# Tuning a minibinder against a bacterial coiled-coil protein

Target, a bacterial coiled coil domain-containing protein (possibly one domain of it): MLTKDEYVAQIKVQLDEWSKEIDKLQERGHEIKEDARVKYEEQLVALRAKREEGEKKLEEVQAAAENNWEQFKMESDRVWEAFKDSFDTFKSHFK

Starting minibinder, 90 residues: MTLEELIDRGFRKAERILFEPEERGVAFGQFLIALREMSLYVFAFTREEKREMYDELVRGVEEDFDDEEVKEILRDIFEVIFLNPPSRDS

A model of the two together, with the target as the first chain:
């Protein structure tokens, strides 16, 4: 069973891994053919924006996790629903 | 493989298919971004909830995709995110 502090620490680990992934993708972007680079750069911009949102959310979760676990769980449920919508959209491209 | 390595493999696949019909590569890249966001919240769920999430997602993988490499990458990522995290159930 995780304490709140252990839970927050695991989120921090995930964000650190995310930052490393972005660095690797940035380096590889220099190897992409020019005609495909626009799509690749759009993915990198989106990934960087999502990482920034995650960092801000971590600060909010740290404050909320100390005072309001129910709100954090509600937010997590909303993220799961949005994730399922993203998966449905993704699947539609492979039909 | 770590989650980071699997996500990197996913982006490499998305890159290779950027010009396939239906914008499959862009869609895969966008979904990989959603996967990273979801991984920040998975620890809020019990082991039983994560098992149900995994089962639902894998069913979609098996039913709706026609690219075996994409399916393999997704199965591996879903396993790491939902089934094989280092945390205990609440």
């Amino acid at each position: 069973m995780l304490t709140k502090d252990e839970y927050v620490a695991q989120i921090k680990v995930q964000l650190d891994e995310w930052s490393k992934e972005i660095d690797k993708l940035q380096e590889r972007g220099h190897e992409i053919k020019e005609d495909a680079r626009v799509k690749y750069e759009e993915q990198l911009v989106a990934l960087r924006a999502k990482r920034e949102e995650g960092e801000k959310k971590l600060e909010e979760v740290q404050a909320a996790a100390e005072n309001n676990w129910e709100q954090f769980k509600m937010e997590s449920d909303r993220v799961w629903e949005a994730f399922k919508d993203s998966f449905d959209t993704f699947k539609s491209h492979f039909k | 493989m770590t989650l980071e390595e699997l996500i990197d493999r996913g982006f490499r696949k998305a890159e290779r298919i950027l010009f396939e019909p239906e914008e499959r590569g862009v869609a895969f890249g966008q979904f990989l971004i959603a996967l990273r966001e979801m991984s920040l919240y998975v620890f809020a769920f019990t082991r039983e909830e994560k098992r149900e999430m995994y089962d639902e997602l894998v069913r979609g993988v098996e039913e709706d995709f026609d690219d075996e490499e994409v399916k393999e990458i997704l199965r591996d990522i879903f396993e790491v995110i939902f089934l094989n995290p280092p945390s205990r159930d609440s």

The site ran along the target's helices, with aromatic Trp80, Phe83, Phe87, Phe90 and Phe94 facing binder helices 2 to 4. Helix 2 also reached target Tyr7, Trp18 and Lys50, while helix 1 met charged target residues Glu21, Lys24 and Arg28. Every structure and binding effect described here was computed, not measured.

## Step 1: Phe19Tyr + Phe28Leu

In the binder, Phe19 (helix 1) had no stable partner, and Phe28 (helix 2) rested on target Phe90. Predicted binding was essentially unchanged, so the starting design stayed. Tyr19 reached target Ile32 and Leu28 still met Phe90, suggesting that this contact did not require a ring at position 28.

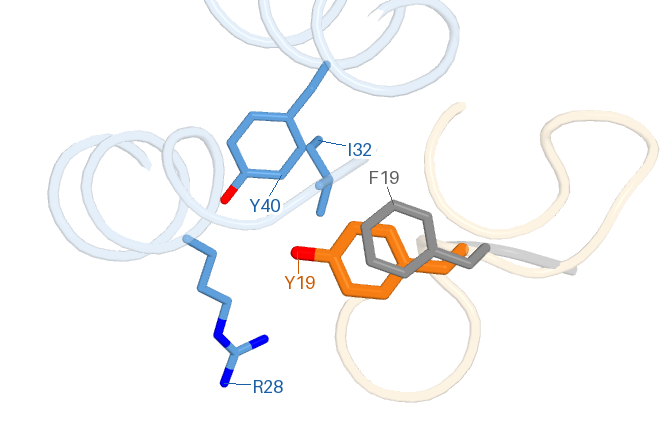
Phe19Tyr near target Arg28, Ile32 and Tyr40, with the old side chain gray, the new one orange and target residues blue. Here and below, any dashes link polar atoms that lie close in one sampled model; the text follows the consensus of the predictions, so the two can differ.

## Step 2: Leu3Asn + Val26Asn + Ala44Trp

Binder Leu3 (helix 1) grazed target Gln14, while Val26 and Ala44 (helix 2) touched target Lys39 and Phe72, respectively. The modelled interaction got weaker, and the substitutions were dropped. Neither asparagine held a contact, Trp44 met target Tyr7, Trp69, Phe72 and Ser76, and the binder shifted. The bulky indole may have displaced it, or lost hydrophobic packing may have mattered.

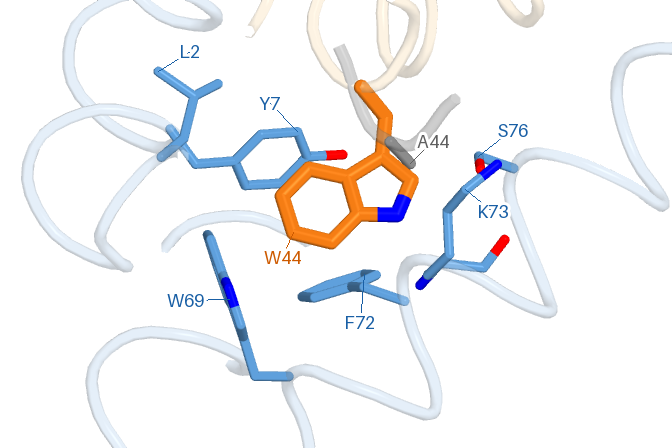
Ala44Trp among target Tyr7, Trp69, Phe72 and Ser76.

## Step 3: Glu15Ile + Ala34Tyr

Binder Glu15 (helix 1) formed a salt bridge with target Arg28, and Ala34 (helix 2) lay against target Phe83. The variant was comparable by the score and was not kept. Ile15 had no lasting contact, while Tyr34 leaned on target Ser86, so new packing perhaps offset the lost charge pair.

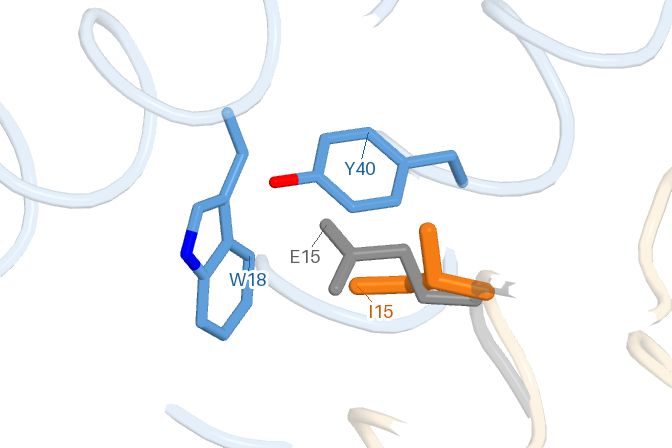
Glu15Ile with target Trp18 and Tyr40.

## Step 4: Arg36Ser + Gly60Asn + Phe78Glu

Binder Arg36 (helix 2) lay against target Trp18, Gly60 (helix 3) brushed target Lys91, and Phe78 (helix 4) met target Phe83 and Phe87. The set was predicted to weaken binding greatly and was discarded. No reliable arrangement of the complex emerged. Placing a charge among aromatic rings and removing arginine's long side chain were both plausible causes.

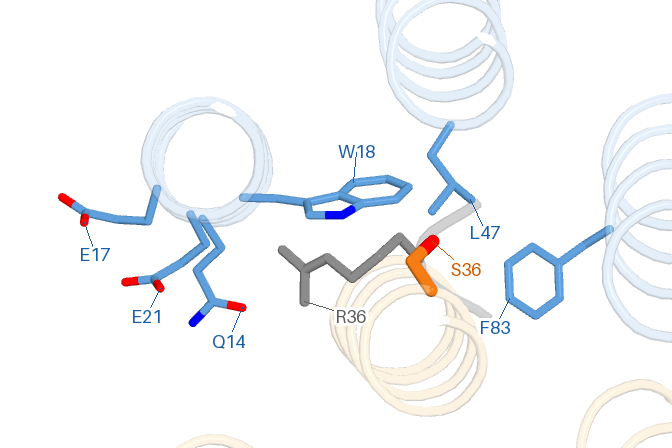
Arg36Ser with target Gln14, Trp18 and Glu21.

## Step 5: Phe43Leu + Met53Leu + Phe82Trp

Binder Phe43 (helix 2) touched target Tyr7, while Met53 (helix 3) and Phe82 (helix 4) shared target Trp80. Far inferior by the score, this variant was also dropped. Its placement on the target was uncertain. All three replacements were hydrophobic, so side-chain shape probably mattered at one or more positions.

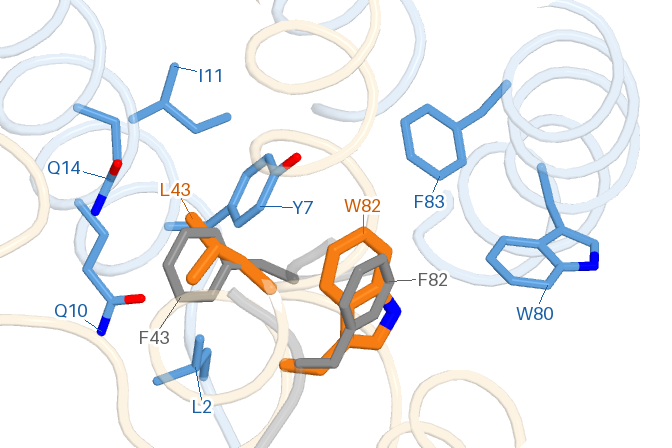
Phe43Leu + Phe82Trp with target Tyr7, Gln10, Trp80 and Phe83.

## Step 6: Phe28Leu + Phe65Val

Binder Phe28 touched target Phe90, and Phe65, in the loop after helix 3, contacted target Phe87, Phe90, Lys91 and Phe94. The pair was predicted to strengthen binding greatly, giving the best design so far.

Leu28 kept its partner, Val65 retained target Phe90 and Phe94, and helix 1 gained packing against target Lys24 and Ala36. Smaller side chains may have let the binder settle more comfortably. Leu28 had brought no gain alongside Tyr19 in step 1, which points to Val65 or the combination, though neither substitution was tested alone.

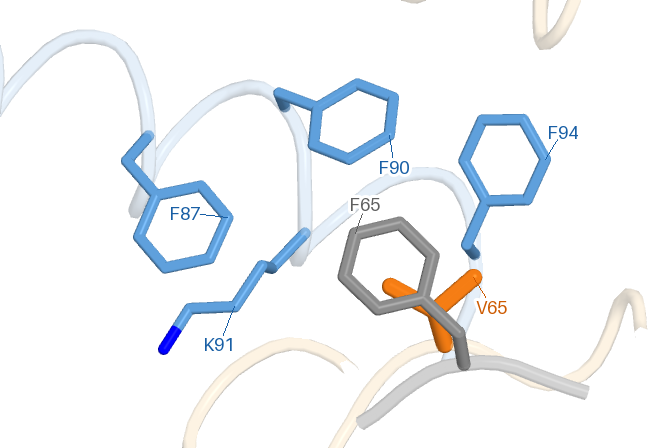
Phe65Val beside target Phe87, Phe90, Lys91 and Phe94.

## Step 7: Phe43Ser + Asp66Ile

Binder Phe43 now lay against target Tyr7, Gln10 and Gln14, and loop residue Asp66 shared a backbone hydrogen bond with target Phe94. The modelled interaction became much weaker, and neither change was kept. Ile66 preserved that bond and reached target Lys95, but Ser43 only skimmed target Trp69 and Phe72. Losing the ring's packing seemed the likelier cause.

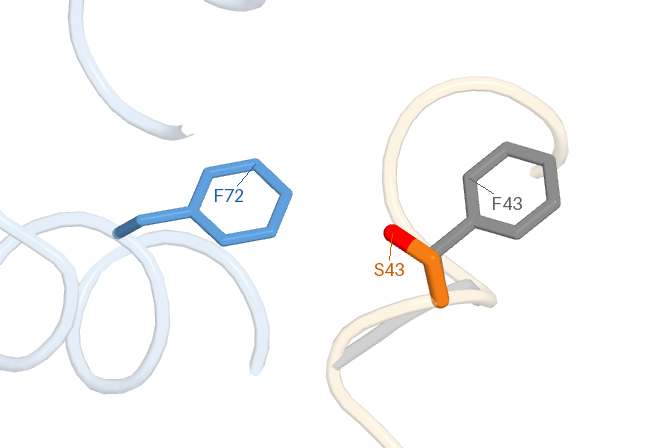
Phe43Ser with target Phe72.

## Step 8: Ile7Tyr + Ile17Met + Ile33Leu

On binder helix 1, Ile7 touched target Glu21 and Ile17 touched target Phe94. Ile33 (helix 2) sat among target Gln43, Ala46, Leu47 and Lys50. These changes were predicted to impair binding severely and were set aside. Met17 kept its partner, but Tyr7 made only a glancing contact, and Leu33 lost target Gln43 and Lys50. Isoleucine's shape may have fitted better at position 7 or 33.

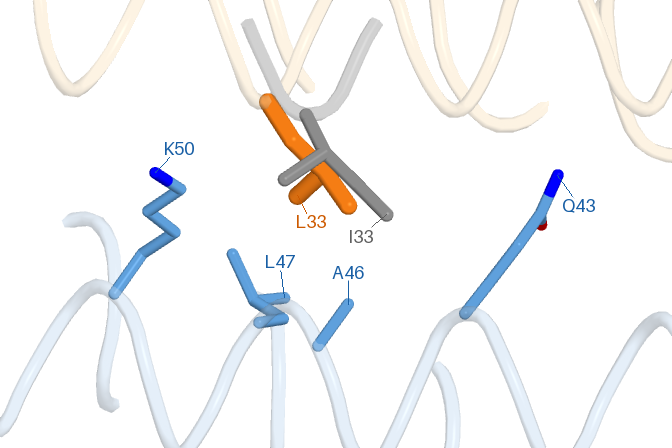
Ile33Leu with target Gln43, Ala46, Leu47 and Lys50.

## Step 9: Arg12His + Glu49Gln + Met53Trp

Binder Arg12 (helix 1) lay against target Arg28 despite their like charges. On helix 3, Glu49 grazed target Lys73 and Met53 met target Trp80. The result was far inferior by the score and was rejected. His12 and Gln49 had no stable partners, and the binder moved, shedding several helix 1 contacts. Trp53 remained on target Trp80, where its bulk may have forced the move.

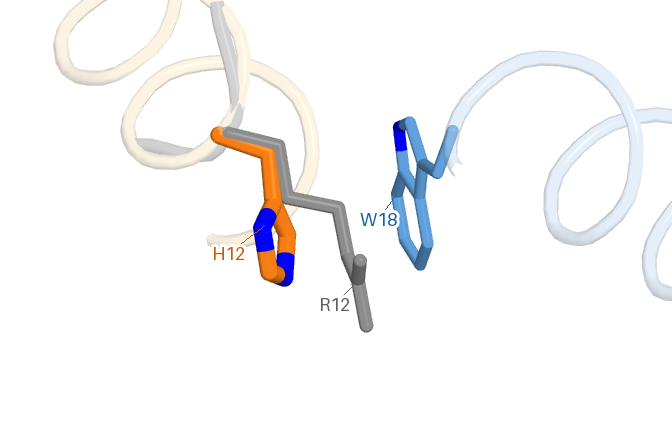
Arg12His with target Trp18.

## Step 10: Phe19Glu + Val70Ile

Binder Phe19 now rested on target Asp35 and Ala36, and Val70 (helix 4) on target Phe94. Predicted binding weakened sharply, so the step 6 design stayed. Glu19 held no contact, and Ile70 merely brushed target Phe90. Since tyrosine had been tolerated, position 19 may prefer a ring, although the larger residue at 70 could also have been responsible.

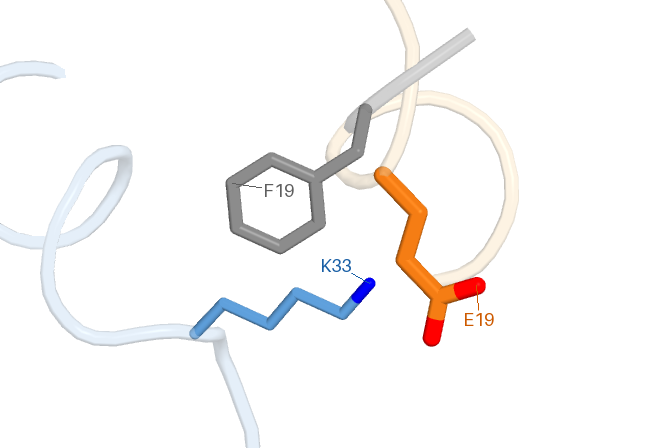
Phe19Glu with target Lys33.

## Step 11: Leu18Ala + Gln30His

Binder Leu18 (helix 1) nestled against target Ala36 and Lys39, while Gln30 (helix 2) lightly touched target Gln43. The modelled interaction got far weaker, and the pair was dropped. Ala18 only grazed target Tyr40, His30 found no regular partner, and the binder shifted. Leucine had probably helped hold helix 1 in place.

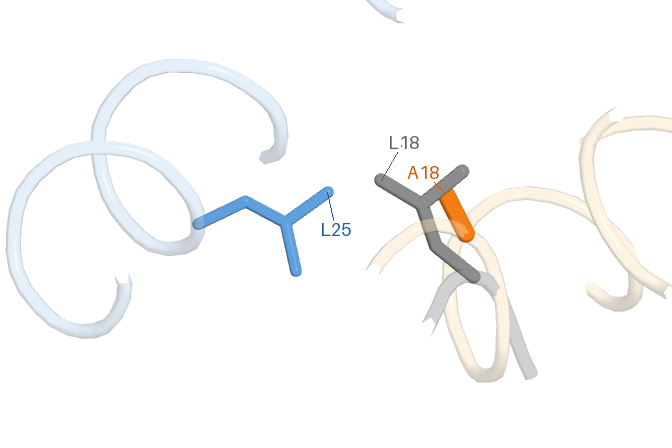
Leu18Ala with target Leu25.

## Step 12: Arg24Glu + Gly29Ile + Asp64Glu

On binder helix 2, Arg24 hydrogen-bonded to the backbone of target His93 and Phe94, and Gly29 skimmed target Gln43. Asp64 (helix 3) formed salt bridges with target Lys91 and Lys95. Predicted binding stayed about level, leaving the best design so far in place. Glu64 kept both bridges, Glu24 lost the hydrogen bonds, and Ile29 pressed against target Gln43. Gains and losses may have cancelled.

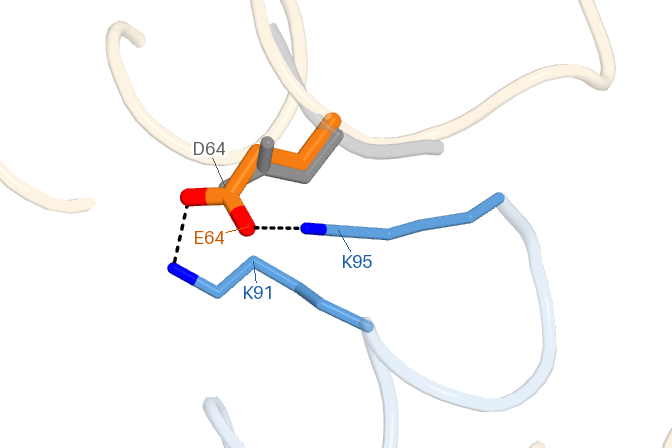
Asp64Glu beside target Lys91 and Lys95.

## Step 13: Phe31Tyr + Phe45Leu + Thr46Tyr

Binder Phe31 (helix 2) sat among target Phe83, Ser86, Phe87 and Phe90. In the following loop, Phe45 touched target Ser76 and Asp77, while Thr46 had no consistent partner. The trio was predicted to impair binding greatly and was discarded. The complex could not be modelled with confidence. Burying a hydroxyl among phenylalanines may have been costly, but the loop changes could have contributed.

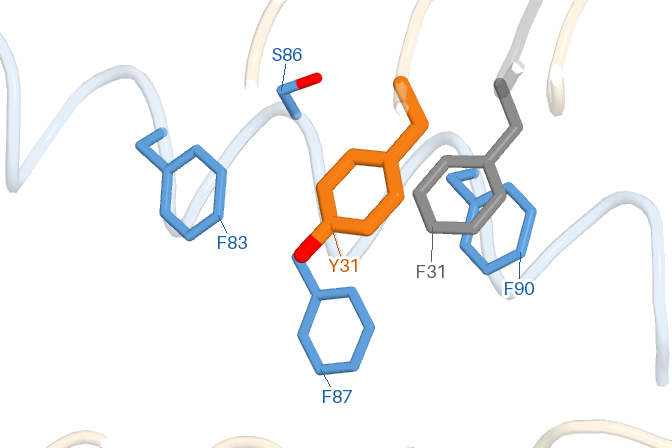
Phe31Tyr with target Phe83, Ser86, Phe87 and Phe90.

## Step 14: Ala27Leu + Leu40Phe

On binder helix 2, Ala27 met target His93, and Leu40 met target Gln14, Leu15 and Trp18. By the score this variant was far inferior, and it was not kept. Leu27 retained its partner, while Phe40 contacted target Ile11, Leu15, Gly54, Lys57 and Leu58 in a shifted complex. Added bulk at either position probably disturbed the fit.

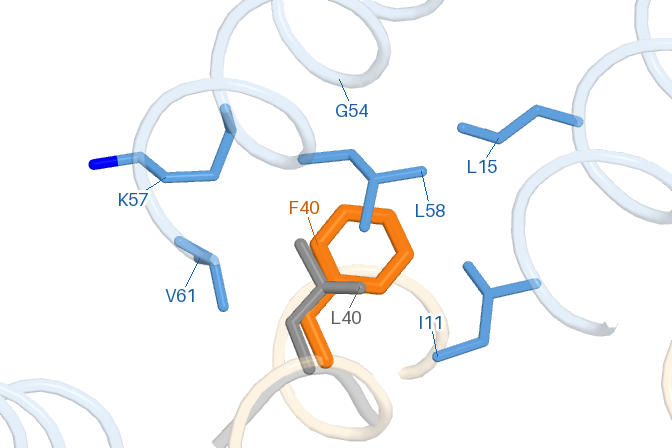
Leu40Phe among target Ile11, Leu15, Gly54, Lys57 and Leu58.

## Step 15: Glu4Ser + Ile17Leu

Binder Glu4 (helix 1) touched target Glu21 and paired with target Lys24, but sat near the target's negatively charged Glu17. Binder Ile17 rested on target Phe94. The modelled interaction got stronger, and both substitutions were carried forward. Ser4 hydrogen-bonded to target Glu17 and Glu21, while Leu17 kept its partner. Replacing repulsion with hydrogen bonds plausibly helped, though the leucine's share could not be separated.

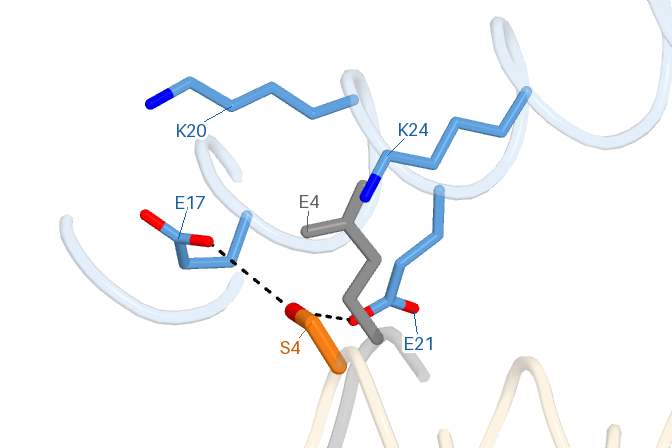
Glu4Ser beside target Glu17, Lys20, Glu21 and Lys24.

## Step 16: Arg12Lys + Gly29Met + Pro85Leu

Binder Arg12 still lay against target Arg28, Gly29 skimmed target Gln43, and Pro85, in the tail, had no stable partner. The combination was predicted to improve binding and was kept. Lys12 preserved the packing and the like-charge contact, Met29 reached target Tyr40 and Gln43, and Leu85 grazed target Gln14. Binder Arg88 and Ser90 gained backbone hydrogen bonds to target Leu2 and Met1. Either the filled space at position 29 or the attached tail could explain the gain.

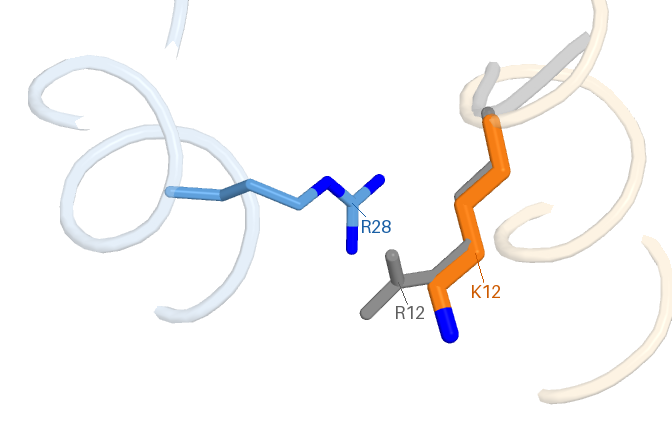
Arg12Lys beside target Arg28.

## The best design overall

The step 16 design was far superior to the start by the score, and its interface was predicted with confidence. It carried Glu4Ser + Arg12Lys + Ile17Leu + Phe28Leu + Gly29Met + Phe65Val + Pro85Leu.

Final sequence: MTLSELIDRGFKKAERLLFEPEERGVALMQFLIALREMSLYVFAFTREEKREMYDELVRGVEEDVDDEEVKEILRDIFEVIFLNLPSRDS

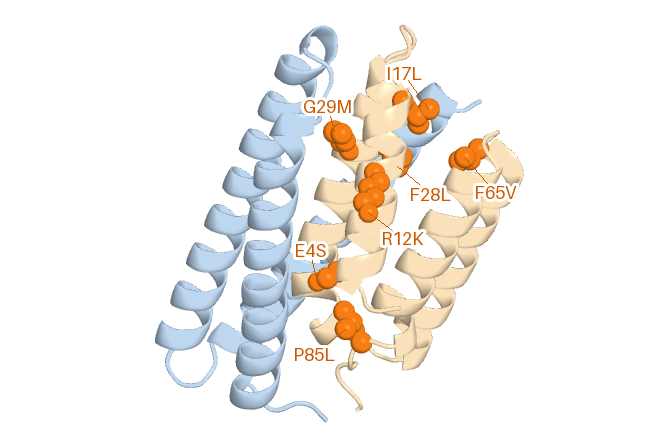
The final complex, with the target pale blue, the binder pale orange and side chains that differ from the start as orange spheres.

## What this target wants from a binder

The predictions favor a closely fitted hydrophobic surface over the target's aromatic stretch from Trp80 to Phe94. Binder Phe31, Met38, Met53, Leu57, Phe78 and Phe82 supplied much of it, with modest aliphatic residues at 17, 28, 65 and 70 near target Phe90 and Phe94. Elsewhere on the binder, they favor Leu18, Ile33, Leu40, aromatic rings at 19 and 43, and possibly methionine at 29.

Among polar contacts, they favor a small hydrogen-bond donor at binder position 4. The best design also had salt bridges from Arg36, Glu37 and Asp64 to target Glu21, Lys50 and Lys91, respectively.

The predictions argue against extra bulk at binder positions 27, 40, 44 and 53, truncation at 18 or 43, and polar groups at 31 or 78. Because the substitutions always came in groups, each of these preferences remains an inference.